Researcher: The target is a bacterial acetyltransferase domain protein: MSTFQKNILASYKGIYIRVFDSKKDDIEQLTRVLNKSYKRLADLGFNYLASHQDSSITLERINKALCLVAIRDNKIIGSISYYSPESNKGCNWYNKGNVATIGQFGIHPSYQSMGIGRKLIELVEELAIKEGIEELTLDTAEGASHLIKYYGDKGYRFIEYINWEITNYRSVVLSKKLK

The starting design is a 66-residue minibinder: NDEELDEEVYELRTELETAILQFKENDPEFRKKSRKLRALLRSGKITKKEKIEMIKELIEDVKDLN

Here is the predicted structure of the unmutated complex.
Amino acid sequence: MSTFQKNILASYKGIYIRVFDSKKDDIEQLTRVLNKSYKRLADLGFNYLASHQDSSITLERINKALCLVAIRDNKIIGSISYYSPESNKGCNWYNKGNVATIGQFGIHPSYQSMGIGRKLIELVEELAIKEGIEELTLDTAEGASHLIKYYGDKGYRFIEYINWEITNYRSVVLSKKLK
Amino acid sequence: NDEELDEEVYELRTELETAILQFKENDPEFRKKSRKLRALLRSGKITKKEKIEMIKELIEDVKDLN
């Protein structure tokens, strides 16, 4: 099997995970999935960019990343974006140089609790390990206790607080040591 | 032509990272080479054409062309 003739990275309960294809995939559909997946956070008062970004912002963010999408019935139902260390900026932790990051990680509400998110994050953790990355990092709202618990259960520990200029909340930086 | 080089870099990076996900083994030499490329990219001291050549070499390493 040619390594590039089949771009399916995983198949799981009728769901396929592959790389987002900017020439074939619908960026508007991905944006709607992200907006829907982050709606609960917006309802709690946290203005996550993903909860309200338009498709031009979505495209800008995935053009700096490897974006994986989960597909069911020919529709995008989830995604995760993986940012290598050379694209990192911000706080002291991100500037250490061997820290990759996760962003735009969301599952359509109708497909949550099916293990899709776990498979997406496992794939990017595997990529990071194979690239020799030591830390996989994300940030999220300090007040999003359910997300902090979710990542904590997966081995992501608190590193520091950060205030992003564009958000109305203080963030916690969470990171998992790989290997 | 700068825009064409940016597009080529993006496509090659996507190809490389996709190939990395598909190969099964944790390869210490590949990991070391990958770390060196990342250090060079962060330094800002290599041209886009040099970046393209380094990424192509890593792709060949992953695709079992050795």

How does it sit?

Modeller: Mainly through its first two helices. Helix 1 lies across the target's hydrophobic L9, V19, L66 and L127, while helix 2 meets the target's P85, E86 and E131 to I133. The loop between them reaches the target's K130. All structures and effects of changes here come from computational prediction, not measurement.

Researcher: What does R to I at position 38 do?

Modeller: It is predicted to diminish binding. In helix 2, R38 rests against the target's P85 and I133 and hydrogen-bonds to its N98 and the backbone of E131. The variant cannot be placed reliably, so I can only infer that the starting design leans on those bonds. That design stays the incumbent, our best so far.

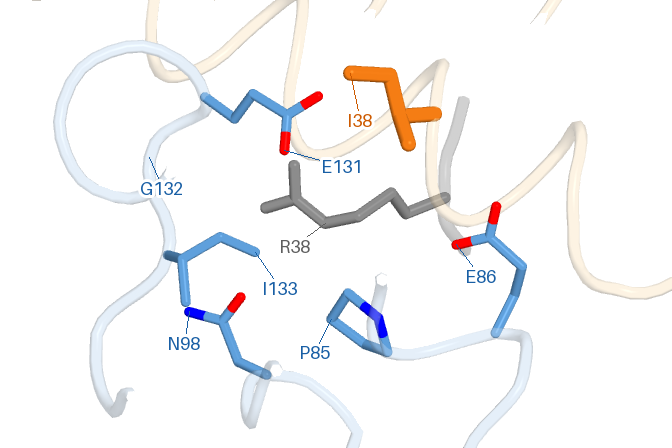
R to I at position 38, overlaid on the earlier pose, with the old side chain gray, the new one orange and target residues, including P85, N98 and E131, blue. In every panel, a dashed line is a polar contact in that particular model; the text counts only contacts that most of the models share.

Researcher: And K to S at position 63?

Modeller: Predicted binding is essentially unchanged. The binder's K63, in helix 3, touches the target's F4, whereas serine finds no lasting partner. That contact seems dispensable, and the incumbent stays.

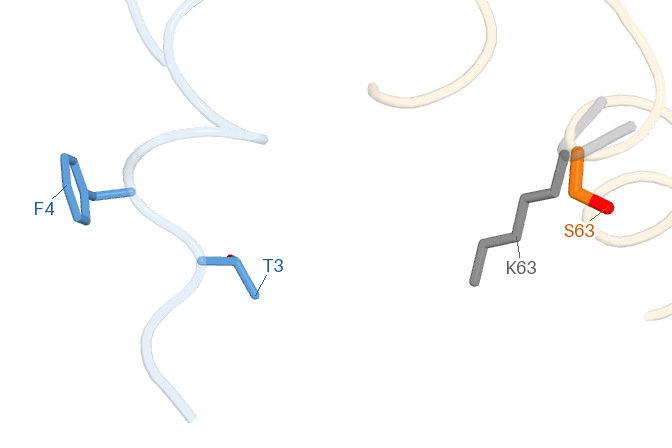
K to S at position 63, beside target T3 and F4.

Researcher: What about T to R at position 14 together with E to L at position 17?

Modeller: The pair is predicted to boost binding greatly, and this variant becomes the incumbent. Both sit in helix 1. T14 only grazes the target's V19 and L66, while arginine lies along its N63, A65 and L66 and hydrogen-bonds to the N63 backbone. Leucine keeps E17's contacts with the target's L66 and L127, adds Y82, and removes a negative charge near the target's E131. A nonpolar side chain plausibly suits that patch better, though this variant cannot divide the credit.

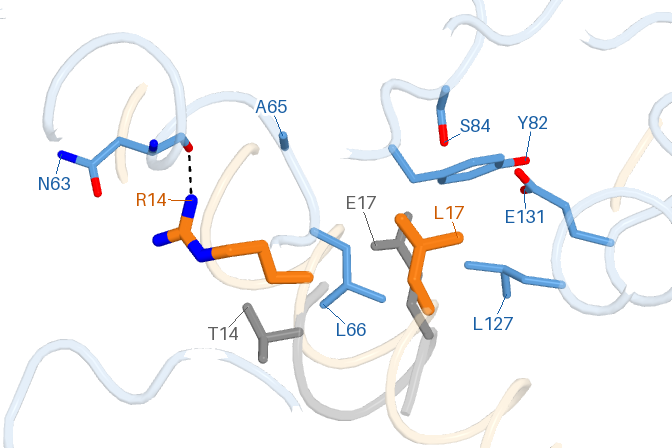
T to R at position 14 and E to L at position 17, with target N63, L66, Y82, L127 and E131.

Researcher: How does R to Q at position 31 fare?

Modeller: It comes out ahead in the prediction and is carried forward. This helix 2 arginine touches the target's K130 and G132. Glutamine keeps the G132 contact and hydrogen-bonds to the backbone of the target's I129. A shorter, neutral side chain may sit more comfortably beside that lysine.

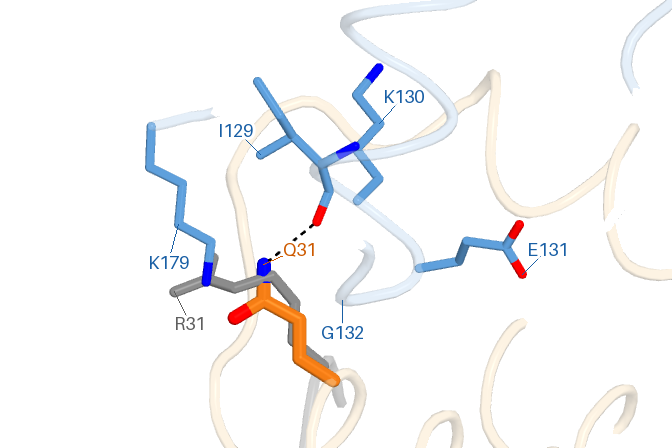
R to Q at position 31, near target I129, K130 and G132.

Researcher: In the loop, what about N to P at position 26?

Modeller: The prediction is about level, so asparagine stays. It skims the target's I129 and K130, and proline settles more fully against I129 without apparent benefit.

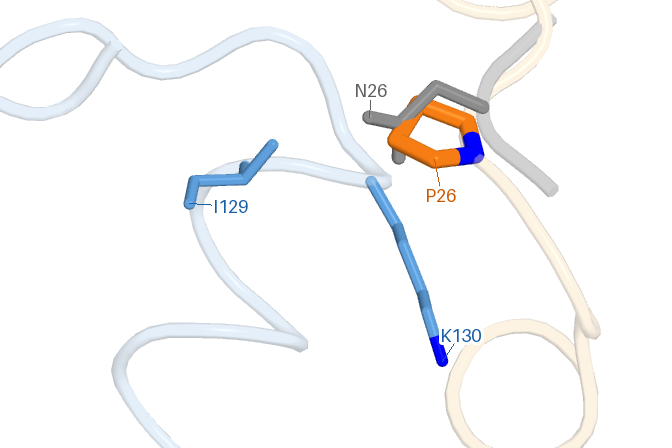
N to P at position 26, beside target I129 and K130.

Researcher: And F to H at position 23?

Modeller: Predicted binding hardly moves. The binder's F23, also in the loop, leans on the target's K130 and bonds to it through the backbone. Histidine only brushes that lysine, while the binder's L21 gains contact with the target's L68. The incumbent stands.

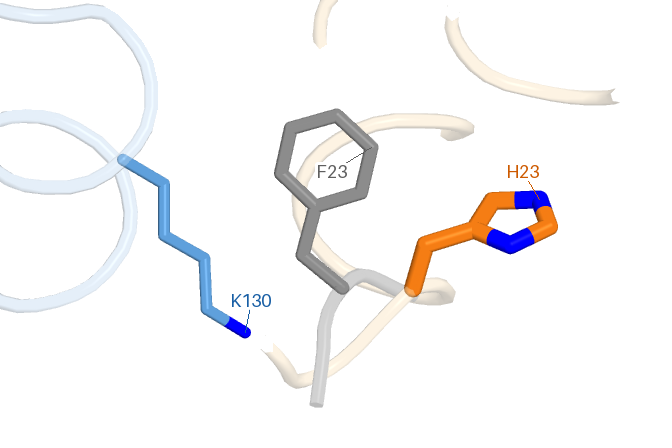
F to H at position 23, with target K130.

Researcher: What happens with R to Y at position 14?

Modeller: Predicted binding is reduced, so arginine stays. Tyrosine lies against the target's V19 and L66 and bonds to the backbone of its F20, giving up arginine's hold on the target's N63 and A65. This suggests that R14 contributes in its own right, perhaps because its flexible, positive side chain suits that stretch of backbone.

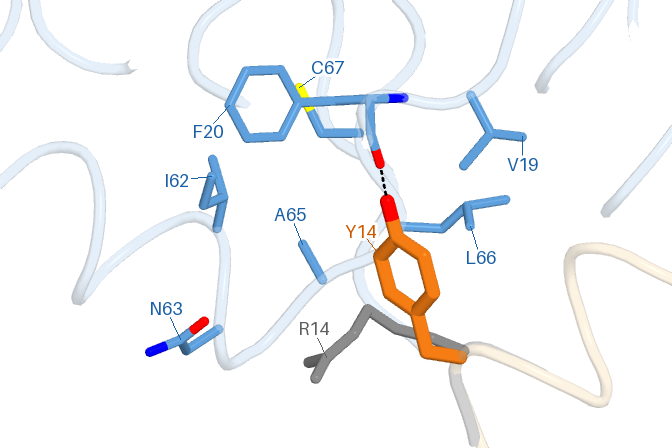
R to Y at position 14, among target V19, F20, N63, A65 and L66.

Researcher: And T to W at position 18?

Modeller: It makes no clear difference to predicted binding and is not kept. On helix 1, threonine scarcely reaches the target's V19 and L66, while tryptophan spreads over its N7, L9 and V19. Covering more surface is apparently not enough here.

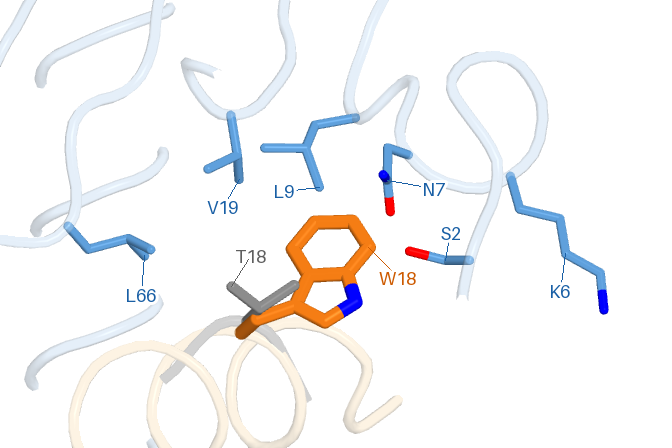
T to W at position 18, near target N7, L9, V19 and L66.

Researcher: What about Q to E at position 22?

Modeller: The variant roughly ties with the incumbent in the prediction. Glutamine, at the end of helix 1, has only faint contact with the target's K6 and L9. Glutamate hydrogen-bonds to the target's N7, but to no evident advantage, so Q22 remains.

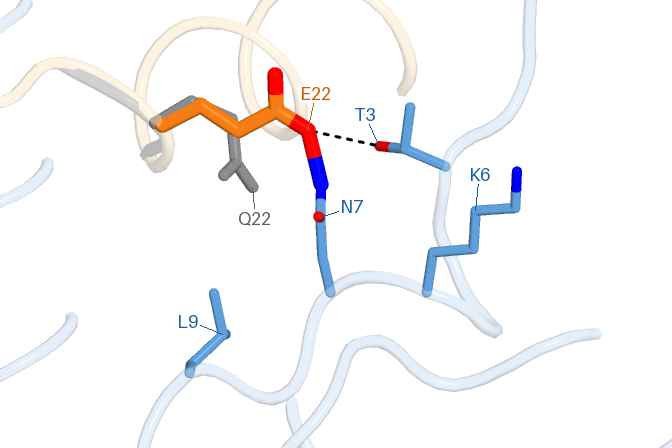
Q to E at position 22, beside target K6, N7 and L9.

Researcher: How about I to R at position 20?

Modeller: It comes out far behind in the prediction and is dropped. Isoleucine, in helix 1, nestles against the target's L127 and K130. Arginine loses the L127 contact and puts a positive charge beside that lysine. The binder's S34 also loses a hydrogen bond, and its R38 a salt bridge, both to the target's E131. Repulsion and lost hydrophobic packing probably unsettle the surrounding interface.

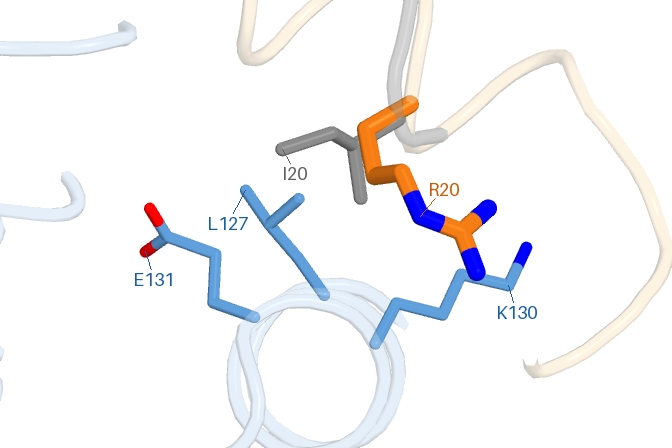
I to R at position 20, with target L127, K130 and E131.

Researcher: And R to K at position 42?

Modeller: Predicted binding holds steady. From helix 2, both side chains touch the target's E86 and G97 and hydrogen-bond to the backbone of its N95. Either long, positive residue seems to serve, and the incumbent keeps arginine.

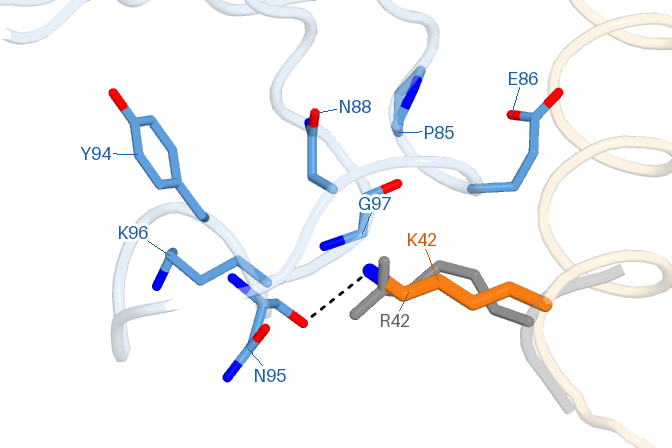
R to K at position 42, near target E86, N95 and G97.

Researcher: What does F to Y at position 23 do?

Modeller: It leaves predicted binding much as it is, and is not adopted. Tyrosine loses phenylalanine's contacts with the target's K130, but the binder's neighbouring K24 picks up a backbone hydrogen bond to that residue, which may compensate.

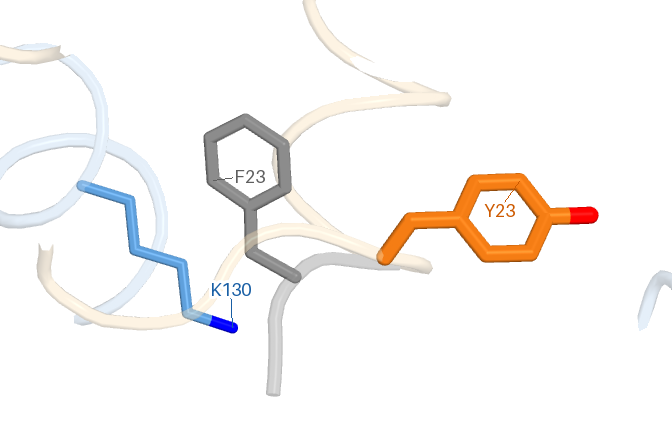
F to Y at position 23, beside target K130.

Researcher: What about R to I at position 38 on the present incumbent?

Modeller: Here predicted binding is improved, and the variant takes over. Isoleucine gives up arginine's salt bridge to the target's E131 and its bonds to the E131 and G132 backbone, but fits against the target's P85, E86 and I133. Meanwhile the binder's R13 pairs with E131, and its R42 gains a bond to the backbone of the target's Y94. The same change sets the starting design back, so the intervening changes may anchor the binder enough to make R38 unnecessary.

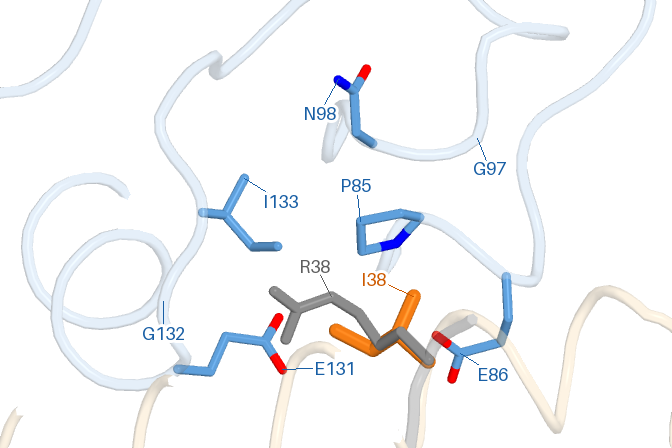
R to I at position 38, among target P85, E86, E131 and I133.

Researcher: And F to L at position 23?

Modeller: Leucine is predicted to boost binding and joins the incumbent. It keeps the backbone hydrogen bond to the target's K130 without the ring's packing. Elsewhere, the binder's E7 and R14 gain hydrogen bonds to the target's N63, and the binder's L21 meets the target's L68. Helix 1 may seat better, though the local contacts alone do not explain the gain.

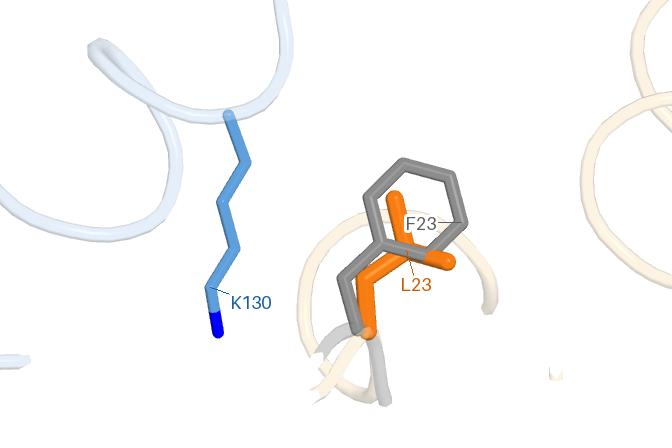
F to L at position 23, next to target K130.

Researcher: How does R to F at position 42 fare?

Modeller: It falls behind in the prediction, so R42 is retained. In this incumbent, arginine hydrogen-bonds to the target's backbone at P85, N88, Y94 and N95. Phenylalanine lies over much the same area, including the target's E86, N95 and G97, but its ring cannot donate such bonds. The binder's R13 also loses its links to the target's S84 and E131. Packing appears to be a poor substitute for these polar contacts.

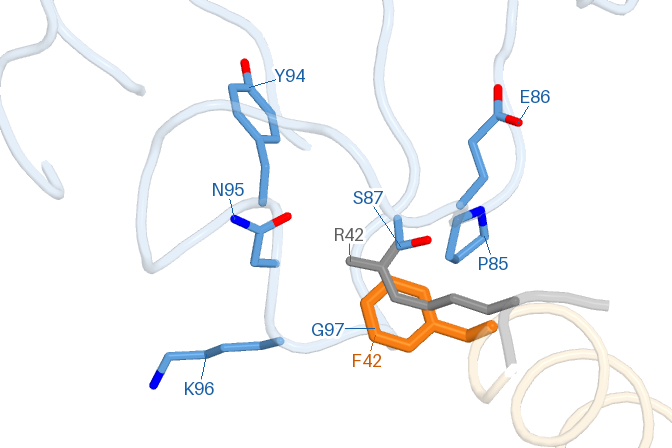
R to F at position 42, with target P85, E86, Y94, N95 and G97.

Researcher: What about E to D at position 7 with Q to H at position 22?

Modeller: Together they leave predicted binding about unchanged, and neither is kept. In helix 1, the shorter aspartate loses E7's hydrogen bond to the target's N63. Histidine rests on the target's L9, which glutamine only grazes, and bonds to the backbone of its K6. The effects may cancel, or both may be small.

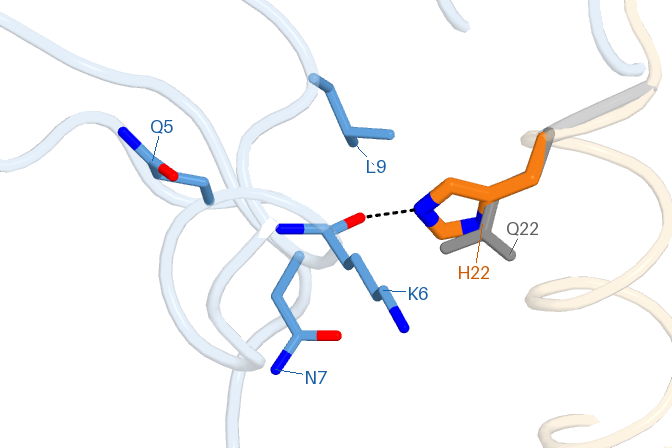
Q to H at position 22, near target K6, N7 and L9.

Researcher: And I to S at position 38?

Modeller: The two come out about even in the prediction, so isoleucine stays. Serine exchanges packing against the target's P85 and I133 for hydrogen bonds to the side chain and backbone of its E86. Either arrangement seems workable in this setting.

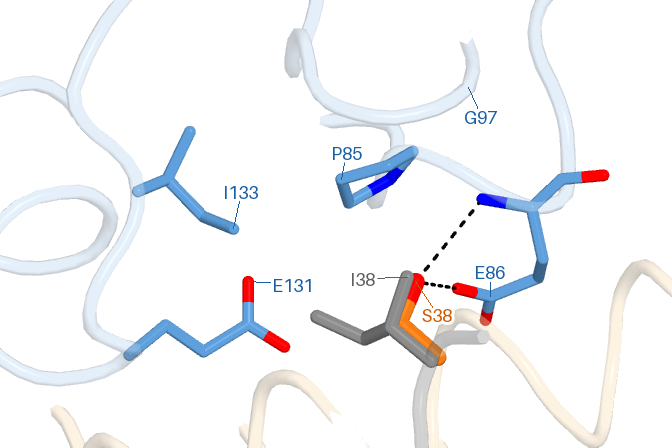
I to S at position 38, beside target P85, E86 and I133.

Researcher: Which design is best overall?

Modeller: The incumbent carrying T to R at position 14, E to L at position 17, F to L at position 23, R to Q at position 31 and R to I at position 38. It comes out far ahead of the start in the prediction, with a confidently modelled interface. Its sequence is: NDEELDEEVYELRRELLTAILQLKENDPEFQKKSRKLIALLRSGKITKKEKIEMIKELIEDVKDLN

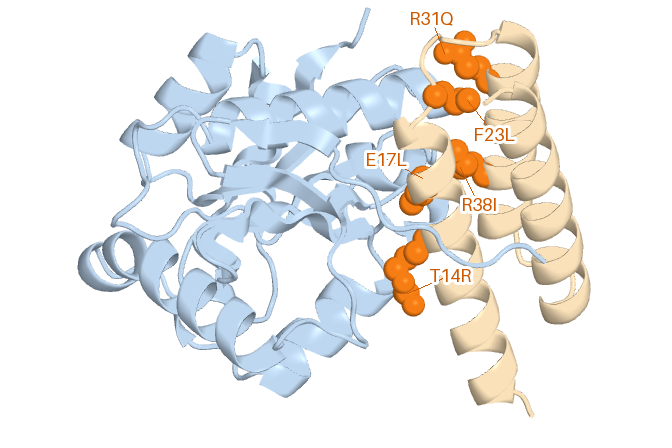
The whole final complex, with the target pale blue, the binder pale orange and the side chains that differ from the start as orange spheres.

Researcher: So what does this target want from a binder?

Modeller: The predictions favor a hydrophobic face on helix 1, with the binder's L17, I20 and L21 gathered around the target's L127. They also favor long, positive hydrogen-bond donors on either side: the binder's R14 at the target's N63, and arginine or lysine at position 42 by the target's backbone around N95. The binder's R13 pairs with the target's E86 and E131, though no variant tests it directly.

Near the target's I129 and K130, they prefer leucine at binder position 23 and neutral glutamine at 31. Position 38 depends on context, with arginine favored in the starting design and isoleucine or serine serving once other changes are in place.

They argue against arginine at position 20 beside the target's K130, against aromatic replacements at 14 and 42, and, less certainly, against a negative charge at 17 near the target's E131. Extra contacts from binder positions 18, 22 and 26 bring no clear gain in predicted binding.